Engineer: A tryptophan on a strand stands out in this site on small ribosomal subunit protein uS8m from Pezizomycotina. The target sequence is: MSLVHLANTCSHLQNASRARLGLTSIPDTKFHLALMLALQNSGFISSVVRGGAEPPPSHKLLTHPTSSDPAHPIEPVTRHNISSRRLWLGLKYWNSEPVLEKMSLVSKPTRRIWMDTSGLTKLVLGKNSGYVKGLTRTGECMYVSTDRGILEARECVERKLGGMLICRVR

The starting nanobody is: EVQLVESGGGVVQPGGSLRLSCVASRIPIRYSPMAWYRQTPGNQRDWLATIFQAGDTKYADSVKGRFTVSRDNAKNTVYLQMNSLRPEDTALYYCRDLSRNYWGQGTLVTVSS

Computed backbone of the complex, before any changes:
């Protein structure tokens, strides 16, 4: 997994939301998929669907990208299309404003930030933990790579998990 | 109102070249994947090429190596350079903003002797 690619994705999603796009696309990687599903679960984006150089048909935008539903088959991955495979993301707006307003890295390739449950508890309460600012904005989320997958910080606290801090989103 | 306007179509002999342009008005295309399609009478529109926001491209097998898509975000324009044209390339060519699902009006390309 490349944190450089994540930085590009954070910037792009922020820019695409500010531009009021309904749909956008990022490269399909295992890490990107896990993170986008976590964002969808938190309500920042409406849909995550695998596709290619064209967006999927609108009926497939309602289908989870890991679905095995025979009526909505997942596009097969081949050697020929691996680097061109895409995740198509539905962006959300509320009262004419982006739901995903800002998205920024916390860990960098050269400086990875790890926290246990105690540190994450401080962050979700709005307190700083180490050099990381607490989550002080309503609806602000922190995403953490754990041995159980990519989870939001509040879920990490509830389940007593820690991990590498990935990004914060508001 | 928002418009995508294609231009550069015309009549050309087989083996010739054309460059199509698609200019967007009232919306920036900088963050949108943009694509080219073509349509012959009685058929559905065929996808030809996509250029993503970061500049990476993908082509249909039928045009790979002959057609090149590019973008100039400062001019809010997408281009399709078509080389080694064949009579079967005769069609109405459309550009599309894939993020907004906006289509242009099309520009006619005719390849004939």
């Amino acid at each position: 997994m490349s944190l450089v690619h994540l930085a590009n994705t954070c910037s792009h999603l922020q820019n695409a939301s500010r531009a009021r796009l309904g749909l956008t696309s990022i490269p399909d990687t295992k890490f990107h998929l896990a993170l986008m599903l976590a964002l969808q679960n938190s309500g920042f984006i409406s849909s995550v669907v695998r596709g290619g150089a064209e967006p999927p048909p609108s009926h497939k935008l309602l289908t989870h990208p890991t679905s095995s539903d025979p009526a909505h088959p997942i596009e097969p991955v081949t050697r020929h299309n691996i680097s061109s495979r895409r995740l198509w993301l539905g962006l959300k707006y509320w009262n004419s404003e982006p739901v995903l307003e800002k998205m920024s890295l916390v860990s960098k390739p050269t400086r990875r930030i790890w926290m246990d449950t105690s540190g994450l508890t401080k962050l979700v309460l709005g307190k700083n933990s180490g050099y990381v600012k607490g989550l002080t904005r309503t609806g602000e989320c922190m995403y953490v790579s754990t041995d159980r997958g990519i989870l939001e910080a509040r879920e990490c606290v509830e389940r007593k998990l820690g991990g590498m801090l990935i990004c914060r989103v508001r | 109102e928002v418009q995508l306007v294609e231009s550069g179509g015309g009549v050309v002999q087989p083996g010739g070249s054309l460059r199509l342009s698609c200019v967007a008005s009232r919306i920036p295309i900088r963050y949108s994947p943009m694509a080219w399609y073509r349509q012959t009478p009685g058929n559905q529109r065929d996808w030809l090429a996509t250029i993503f926001q970061a500049g990476d491209t993908k082509y249909a097998d039928s045009v790979k190596g002959r057609f090149t898509v590019s973008r100039d975000n400062a001019k809010n324009t997408v281009y399709l350079q078509m080389n080694s044209l064949r009579p079967e390339d005769t069609a109405l060519y459309y550009c599309r903003d894939l993020s907004r699902n906006y289509w242009g009006q099309g520009t006619l390309v005719t390849v004939s002797s």

How do they meet?

Analyst: All structures and binding effects here are computed, and none is measured. Numbering is sequential along each chain, with no antibody scheme. That tryptophan, target Trp88, lies against binder Pro33, Phe52 and Leu98, drawn from the binding loops CDR1, CDR2 and CDR3 respectively. CDR2 also reaches target His12 and Arg86, CDR3 runs along target Leu21 and Leu23, and the framework covers target Ala53 and Glu54.

Engineer: What does K58S do in CDR2?

Analyst: Predicted binding is improved, and this variant becomes the baseline. Binder Lys58 rests against target Ala53 and Ser84, whereas serine only grazes them. Less contact does not explain a gain, though confining a long, charged side chain there may cost more than it returns.

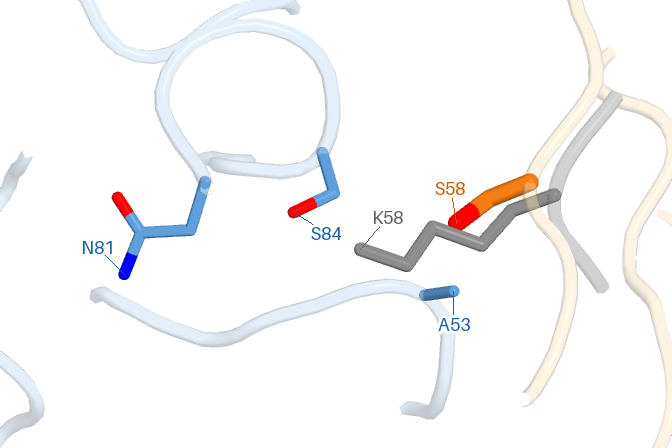
K58S beside target Ala53, Asn81 and Ser84, with the old side chain gray, the new one orange and target residues blue. Throughout, dashed lines are the polar contacts of just the one model drawn; a bond that most other predictions lack is treated as absent in the text.

Engineer: And A54D, in the same loop?

Analyst: The calculation strongly disfavors it. Binder Ala54 has no lasting contact with the target, and the aspartate variant has no reliable placement, so contacts leave the cause open.

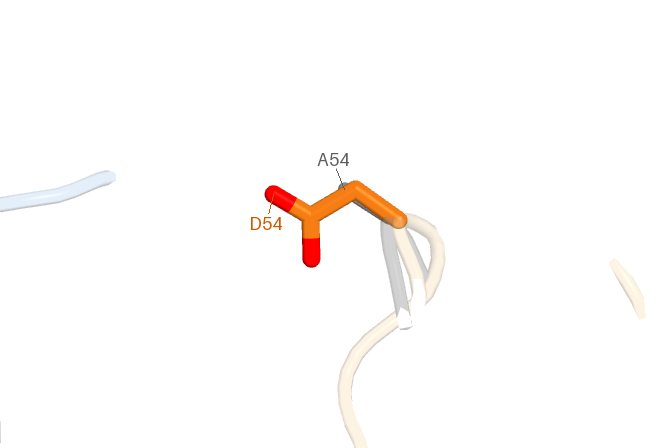
A54D, laid onto the earlier design's pose.

Engineer: How does F52W fare?

Analyst: Predicted affinity is lower. Binder Phe52 sits against target Ala53, Arg86 and Trp88. Tryptophan keeps these and adds target Ser25, but binder Thr50 loses its hydrogen bond to the target's Ala53 backbone. The larger ring may push its neighbors out of position.

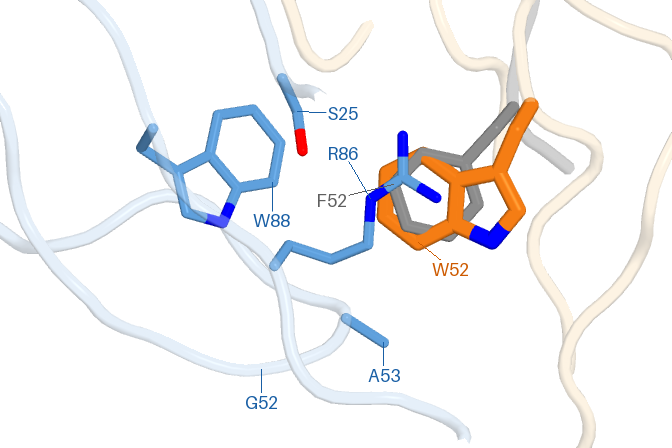
F52W among target Ser25, Ala53, Arg86 and Trp88.

Engineer: What about F52V?

Analyst: It is predicted to bind far more weakly, so Phe52 stays. No dependable complex emerges. A short, branched valine probably cannot span target Ala53, Arg86 and Trp88 as the ring does.

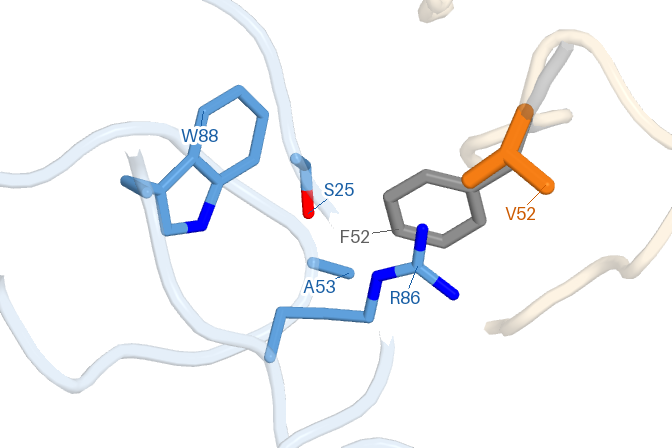
F52V on the earlier design's pose, with target Ser25, Ala53, Arg86 and Trp88.

Engineer: What happens with S99D in CDR3?

Analyst: Predicted binding is sharply reduced. Binder Ser99 touches target Leu21 and hydrogen-bonds to the target's Leu23 backbone, while the variant's placement is uncertain. So close to the backbone, there may be little room for a larger group, particularly a charged one.

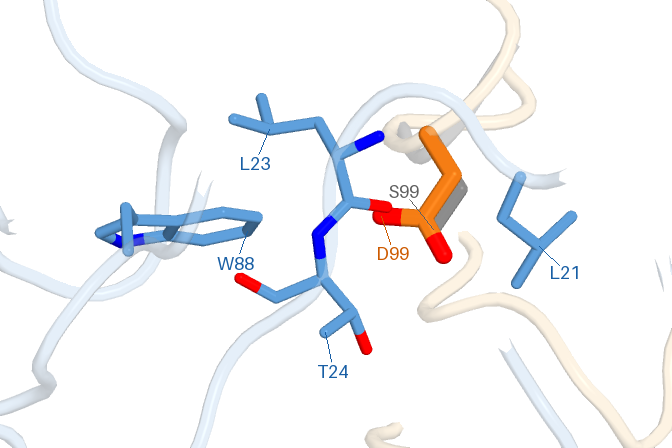
S99D on the earlier design's pose, with target Leu21, Leu23, Thr24 and Trp88.

Engineer: And Q53L in CDR2?

Analyst: That change is predicted to be very damaging. Binder Gln53 lies against target His12 and hydrogen-bonds to it and to the target's Ser25 backbone. Leucine retains only the packing. A purely aliphatic side chain seems a poor partner for this polar patch.

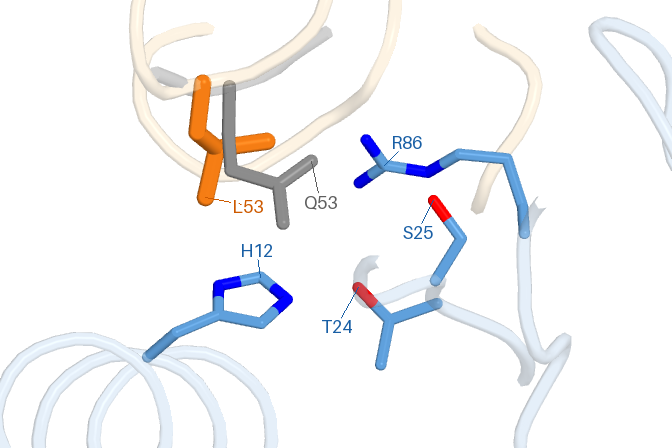
Q53L near target His12, Thr24, Ser25 and Arg86.

Engineer: What does P33D do in CDR1?

Analyst: Predicted affinity is higher, and it joins K58S in the baseline. Like the proline, binder Asp33 contacts target Trp88, but it also hydrogen-bonds to the side chain and backbone of target Ser25. Proline has no such acceptor in its side chain, which plausibly explains the gain. Elsewhere, binder Asp61 gains a hydrogen bond to target His80, and binder Arg100 to the target's Ala19 backbone, while binder Gln53 gives up its bond to Ser25.

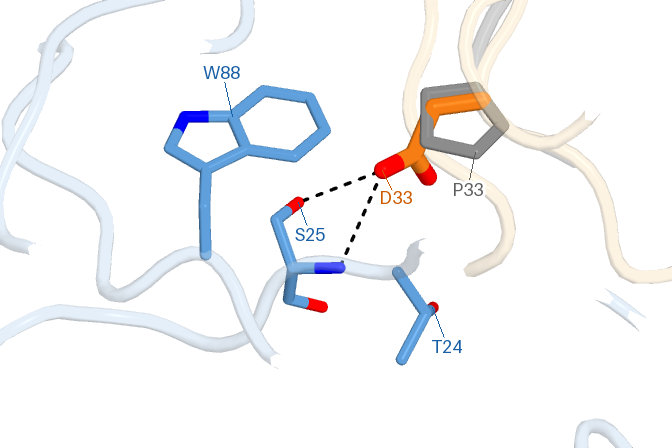
P33D with target Thr24, Ser25 and Trp88.

Engineer: How about S99T?

Analyst: It is heavily disfavored by the calculation. In this baseline, binder Ser99 touches target Leu21 and pairs backbone to backbone with target Gly22 and Leu23, with a further hydrogen bond to the Leu23 backbone. Threonine yields no trustworthy arrangement, suggesting that even an added methyl group disturbs this close approach.

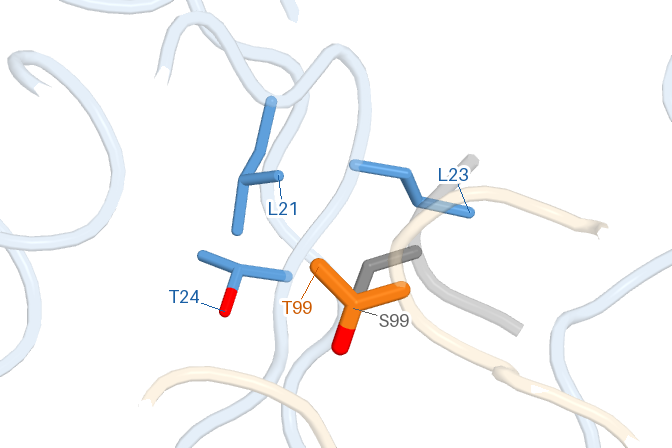
S99T beside target Leu21, Leu23 and Thr24.

Engineer: And S99W?

Analyst: Predicted affinity is much lower, and serine remains. Its backbone pairing gives way to a complex that cannot be placed with confidence, again consistent with a lack of space.

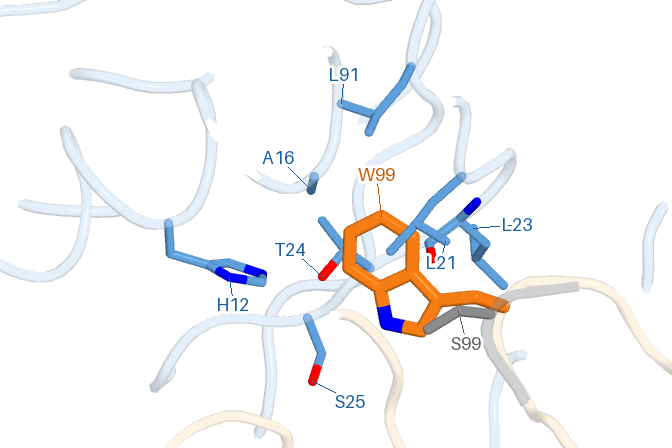
S99W on the earlier design's pose, with target residues including His12, Leu21, Leu23 and Ser25.

Engineer: What comes of Y31I in CDR1?

Analyst: Predicted binding is reduced. Binder Tyr31 leans on target Asn15, in a helix, whereas isoleucine meets target Ala19 and Leu21. Hydrogen bonds from binder Gln53 to target His12 and from binder Arg100 to the target's Ala19 backbone disappear. The new hydrophobic contacts apparently do not compensate.

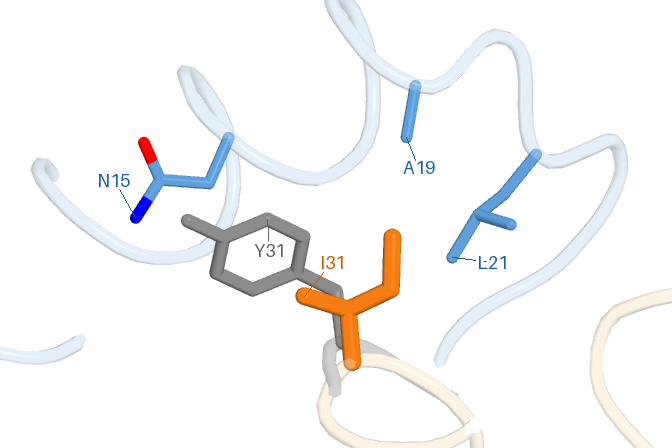
Y31I with target Asn15, Ala19 and Leu21.

Engineer: What does F52V do with Asp33 present?

Analyst: It is predicted to be severely damaging. Valine keeps target Arg86 but loses Ala53 and Trp88. Binder Tyr37 also parts from target Glu54, and binder Thr50 loses its bond to the target's Ala53 backbone, although binder Ser58 now touches that alanine. The ring may therefore help seat the neighboring framework.

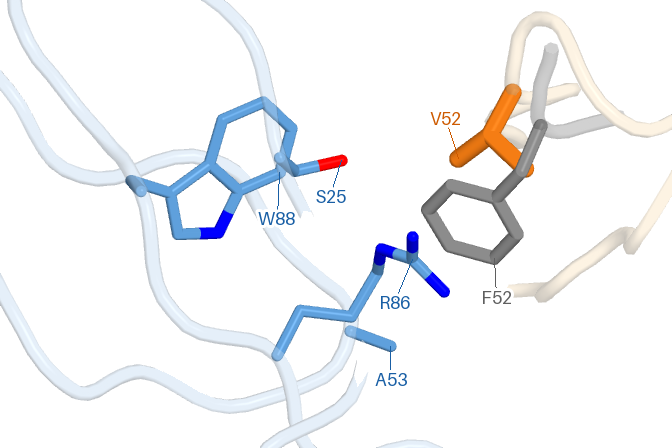
F52V among target Ser25, Ala53, Arg86 and Trp88.

Engineer: And R100W in CDR3?

Analyst: This variant is predicted to bind much more weakly. Binder Arg100 lies along target Leu21 and hydrogen-bonds to the target's Ala19 backbone. Tryptophan contacts target Arg20 and Leu21 without that bond. The end of this helix probably suits a flexible hydrogen-bond donor better than a rigid ring.

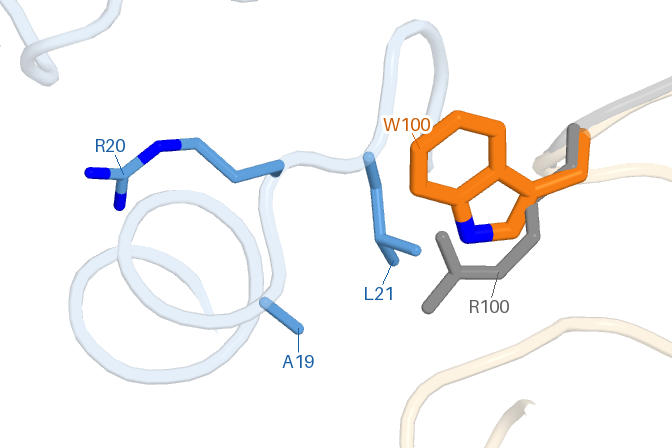
R100W beside target Ala19, Arg20 and Leu21.

Engineer: How does F52I compare with the baseline?

Analyst: Its predicted affinity is far lower. Of the phenylalanine's partners, isoleucine retains only target Arg86. Binder Trp47 picks up target Pro55, but binder Asp33 loses its bond to the target's Ser25 backbone, and binder Tyr37 leaves target Glu54. Hydrophobicity alone seems insufficient without a flat ring.

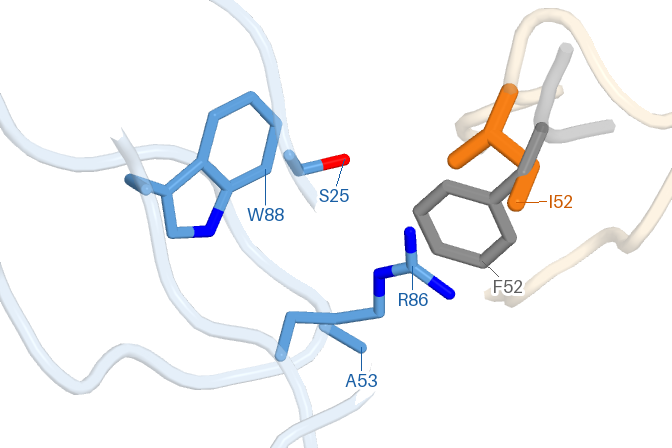
F52I with target Ser25, Ala53, Arg86 and Trp88.

Engineer: What about Q53H?

Analyst: It is predicted to be advantageous and enters the baseline. Binder His53 both touches and hydrogen-bonds to target His12, as glutamine does, while the bond from binder Asp61 to target His80 drops out. These contacts do not explain the gain, though a less flexible, polar ring may fit His12 better.

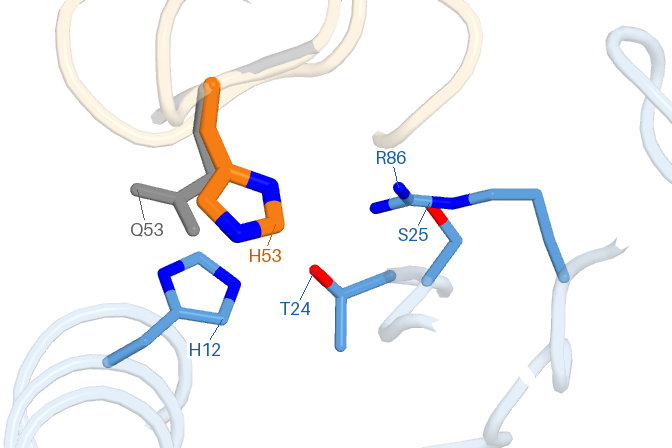
Q53H near target His12, Thr24, Ser25 and Arg86.

Engineer: And A54D, next to that new histidine?

Analyst: Predicted binding is greatly reduced, so alanine stays. Binder Ala54 again lacks a persistent target contact, and the variant again has no clear placement. Aspartate might disturb the shape of CDR2, but that is conjecture.

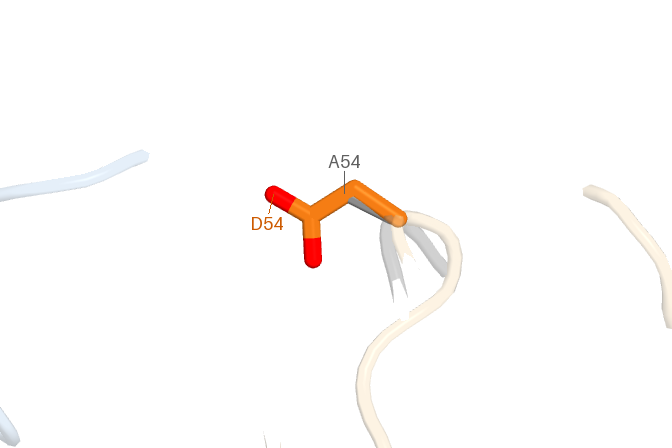
A54D, superimposed on the earlier design's pose.

Engineer: What does H53Y do?

Analyst: Predicted binding is essentially unchanged, and the baseline keeps His53. Tyrosine rests on target His12 without histidine's hydrogen bond. That bond thus appears dispensable when an aromatic ring supplies the packing, which leucine cannot offer.

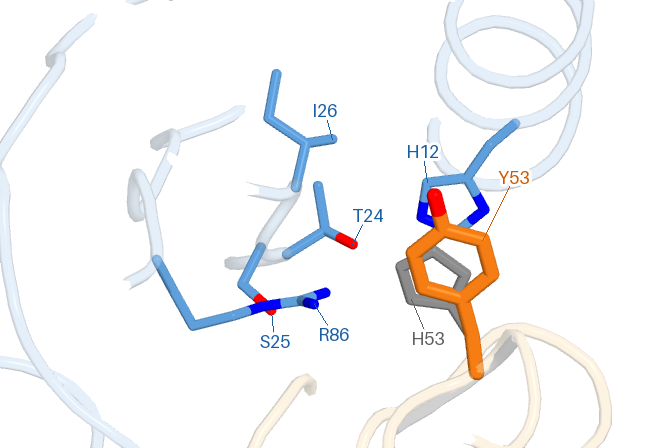
H53Y with target His12, Thr24, Ser25, Ile26 and Arg86.

Engineer: How does F52V fare alongside His53?

Analyst: The calculation disfavors it by a wide margin. Valine again holds only target Arg86, giving up Ala53 and Trp88. No other contacts are lost this time, which points to the ring's own packing as the likely cause.

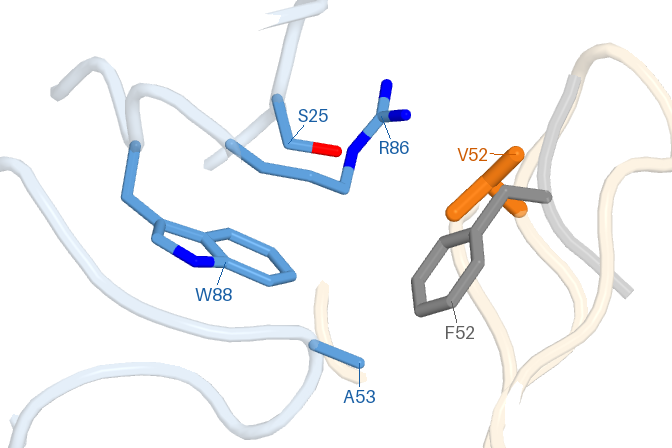
F52V beside target Ser25, Ala53, Arg86 and Trp88.

Engineer: And R100P?

Analyst: It is predicted to bind far more weakly. Arginine's contacts with target Ala19 and Leu21 vanish, and proline makes no stable replacement. The binder shifts, and its Ser99 loses the backbone bond to target Gly22. Proline's constrained backbone probably distorts this stretch of CDR3.

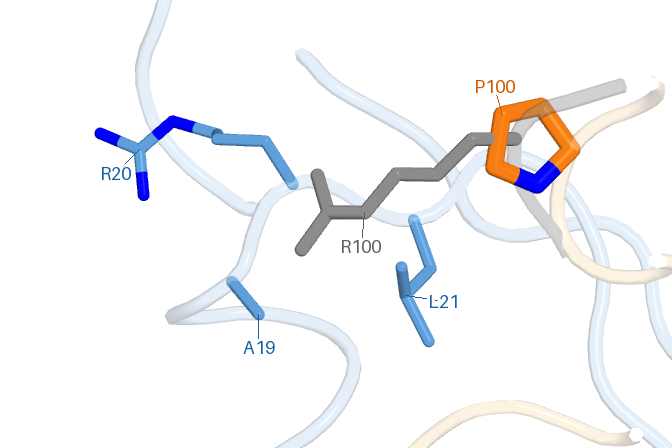
R100P with target Ala19, Arg20 and Leu21.

Engineer: Which design comes out best overall?

Analyst: The one carrying K58S, P33D and Q53H. It is predicted to bind much more tightly than the start, with a confidently modelled interface. Its sequence is: EVQLVESGGGVVQPGGSLRLSCVASRIPIRYSDMAWYRQTPGNQRDWLATIFHAGDTSYADSVKGRFTVSRDNAKNTVYLQMNSLRPEDTALYYCRDLSRNYWGQGTLVTVSS

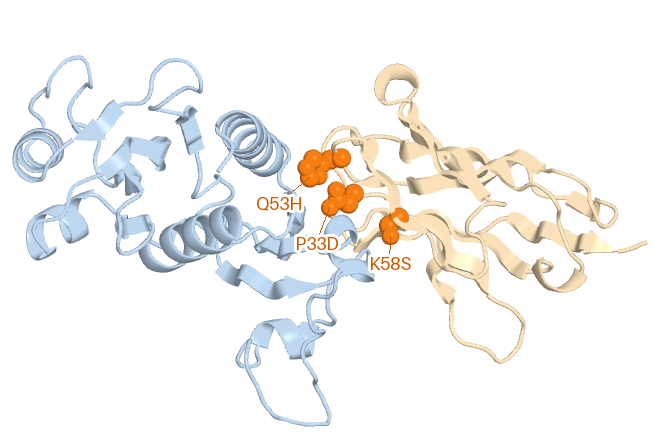
The whole final complex, with the target pale blue, the binder pale orange and side chains that differ from the start as orange spheres.

Engineer: What does this target want from a binder?

Analyst: The predictions favor phenylalanine at binder position 52, spanning target Ala53, Arg86 and Trp88, and aspartate at 33 to hydrogen-bond with target Ser25. Facing target His12, they prefer histidine or tyrosine at 53. Along the target backbone from Ala19 to Leu23, they favor a small serine at 99 and a flexible donor, arginine, at 100. Tyrosine is preferred to isoleucine at 31, and serine to lysine at 58.

Binder Tyr37, Trp47, Thr50 and Leu98 also support the modelled interface, as does the salt bridge from binder Asp56 to target Arg86, though no variant changes them. On the binder, the predictions argue against branched aliphatic residues or tryptophan at 52, leucine at 53, aspartate at 54, larger side chains at 99, and tryptophan or proline at 100.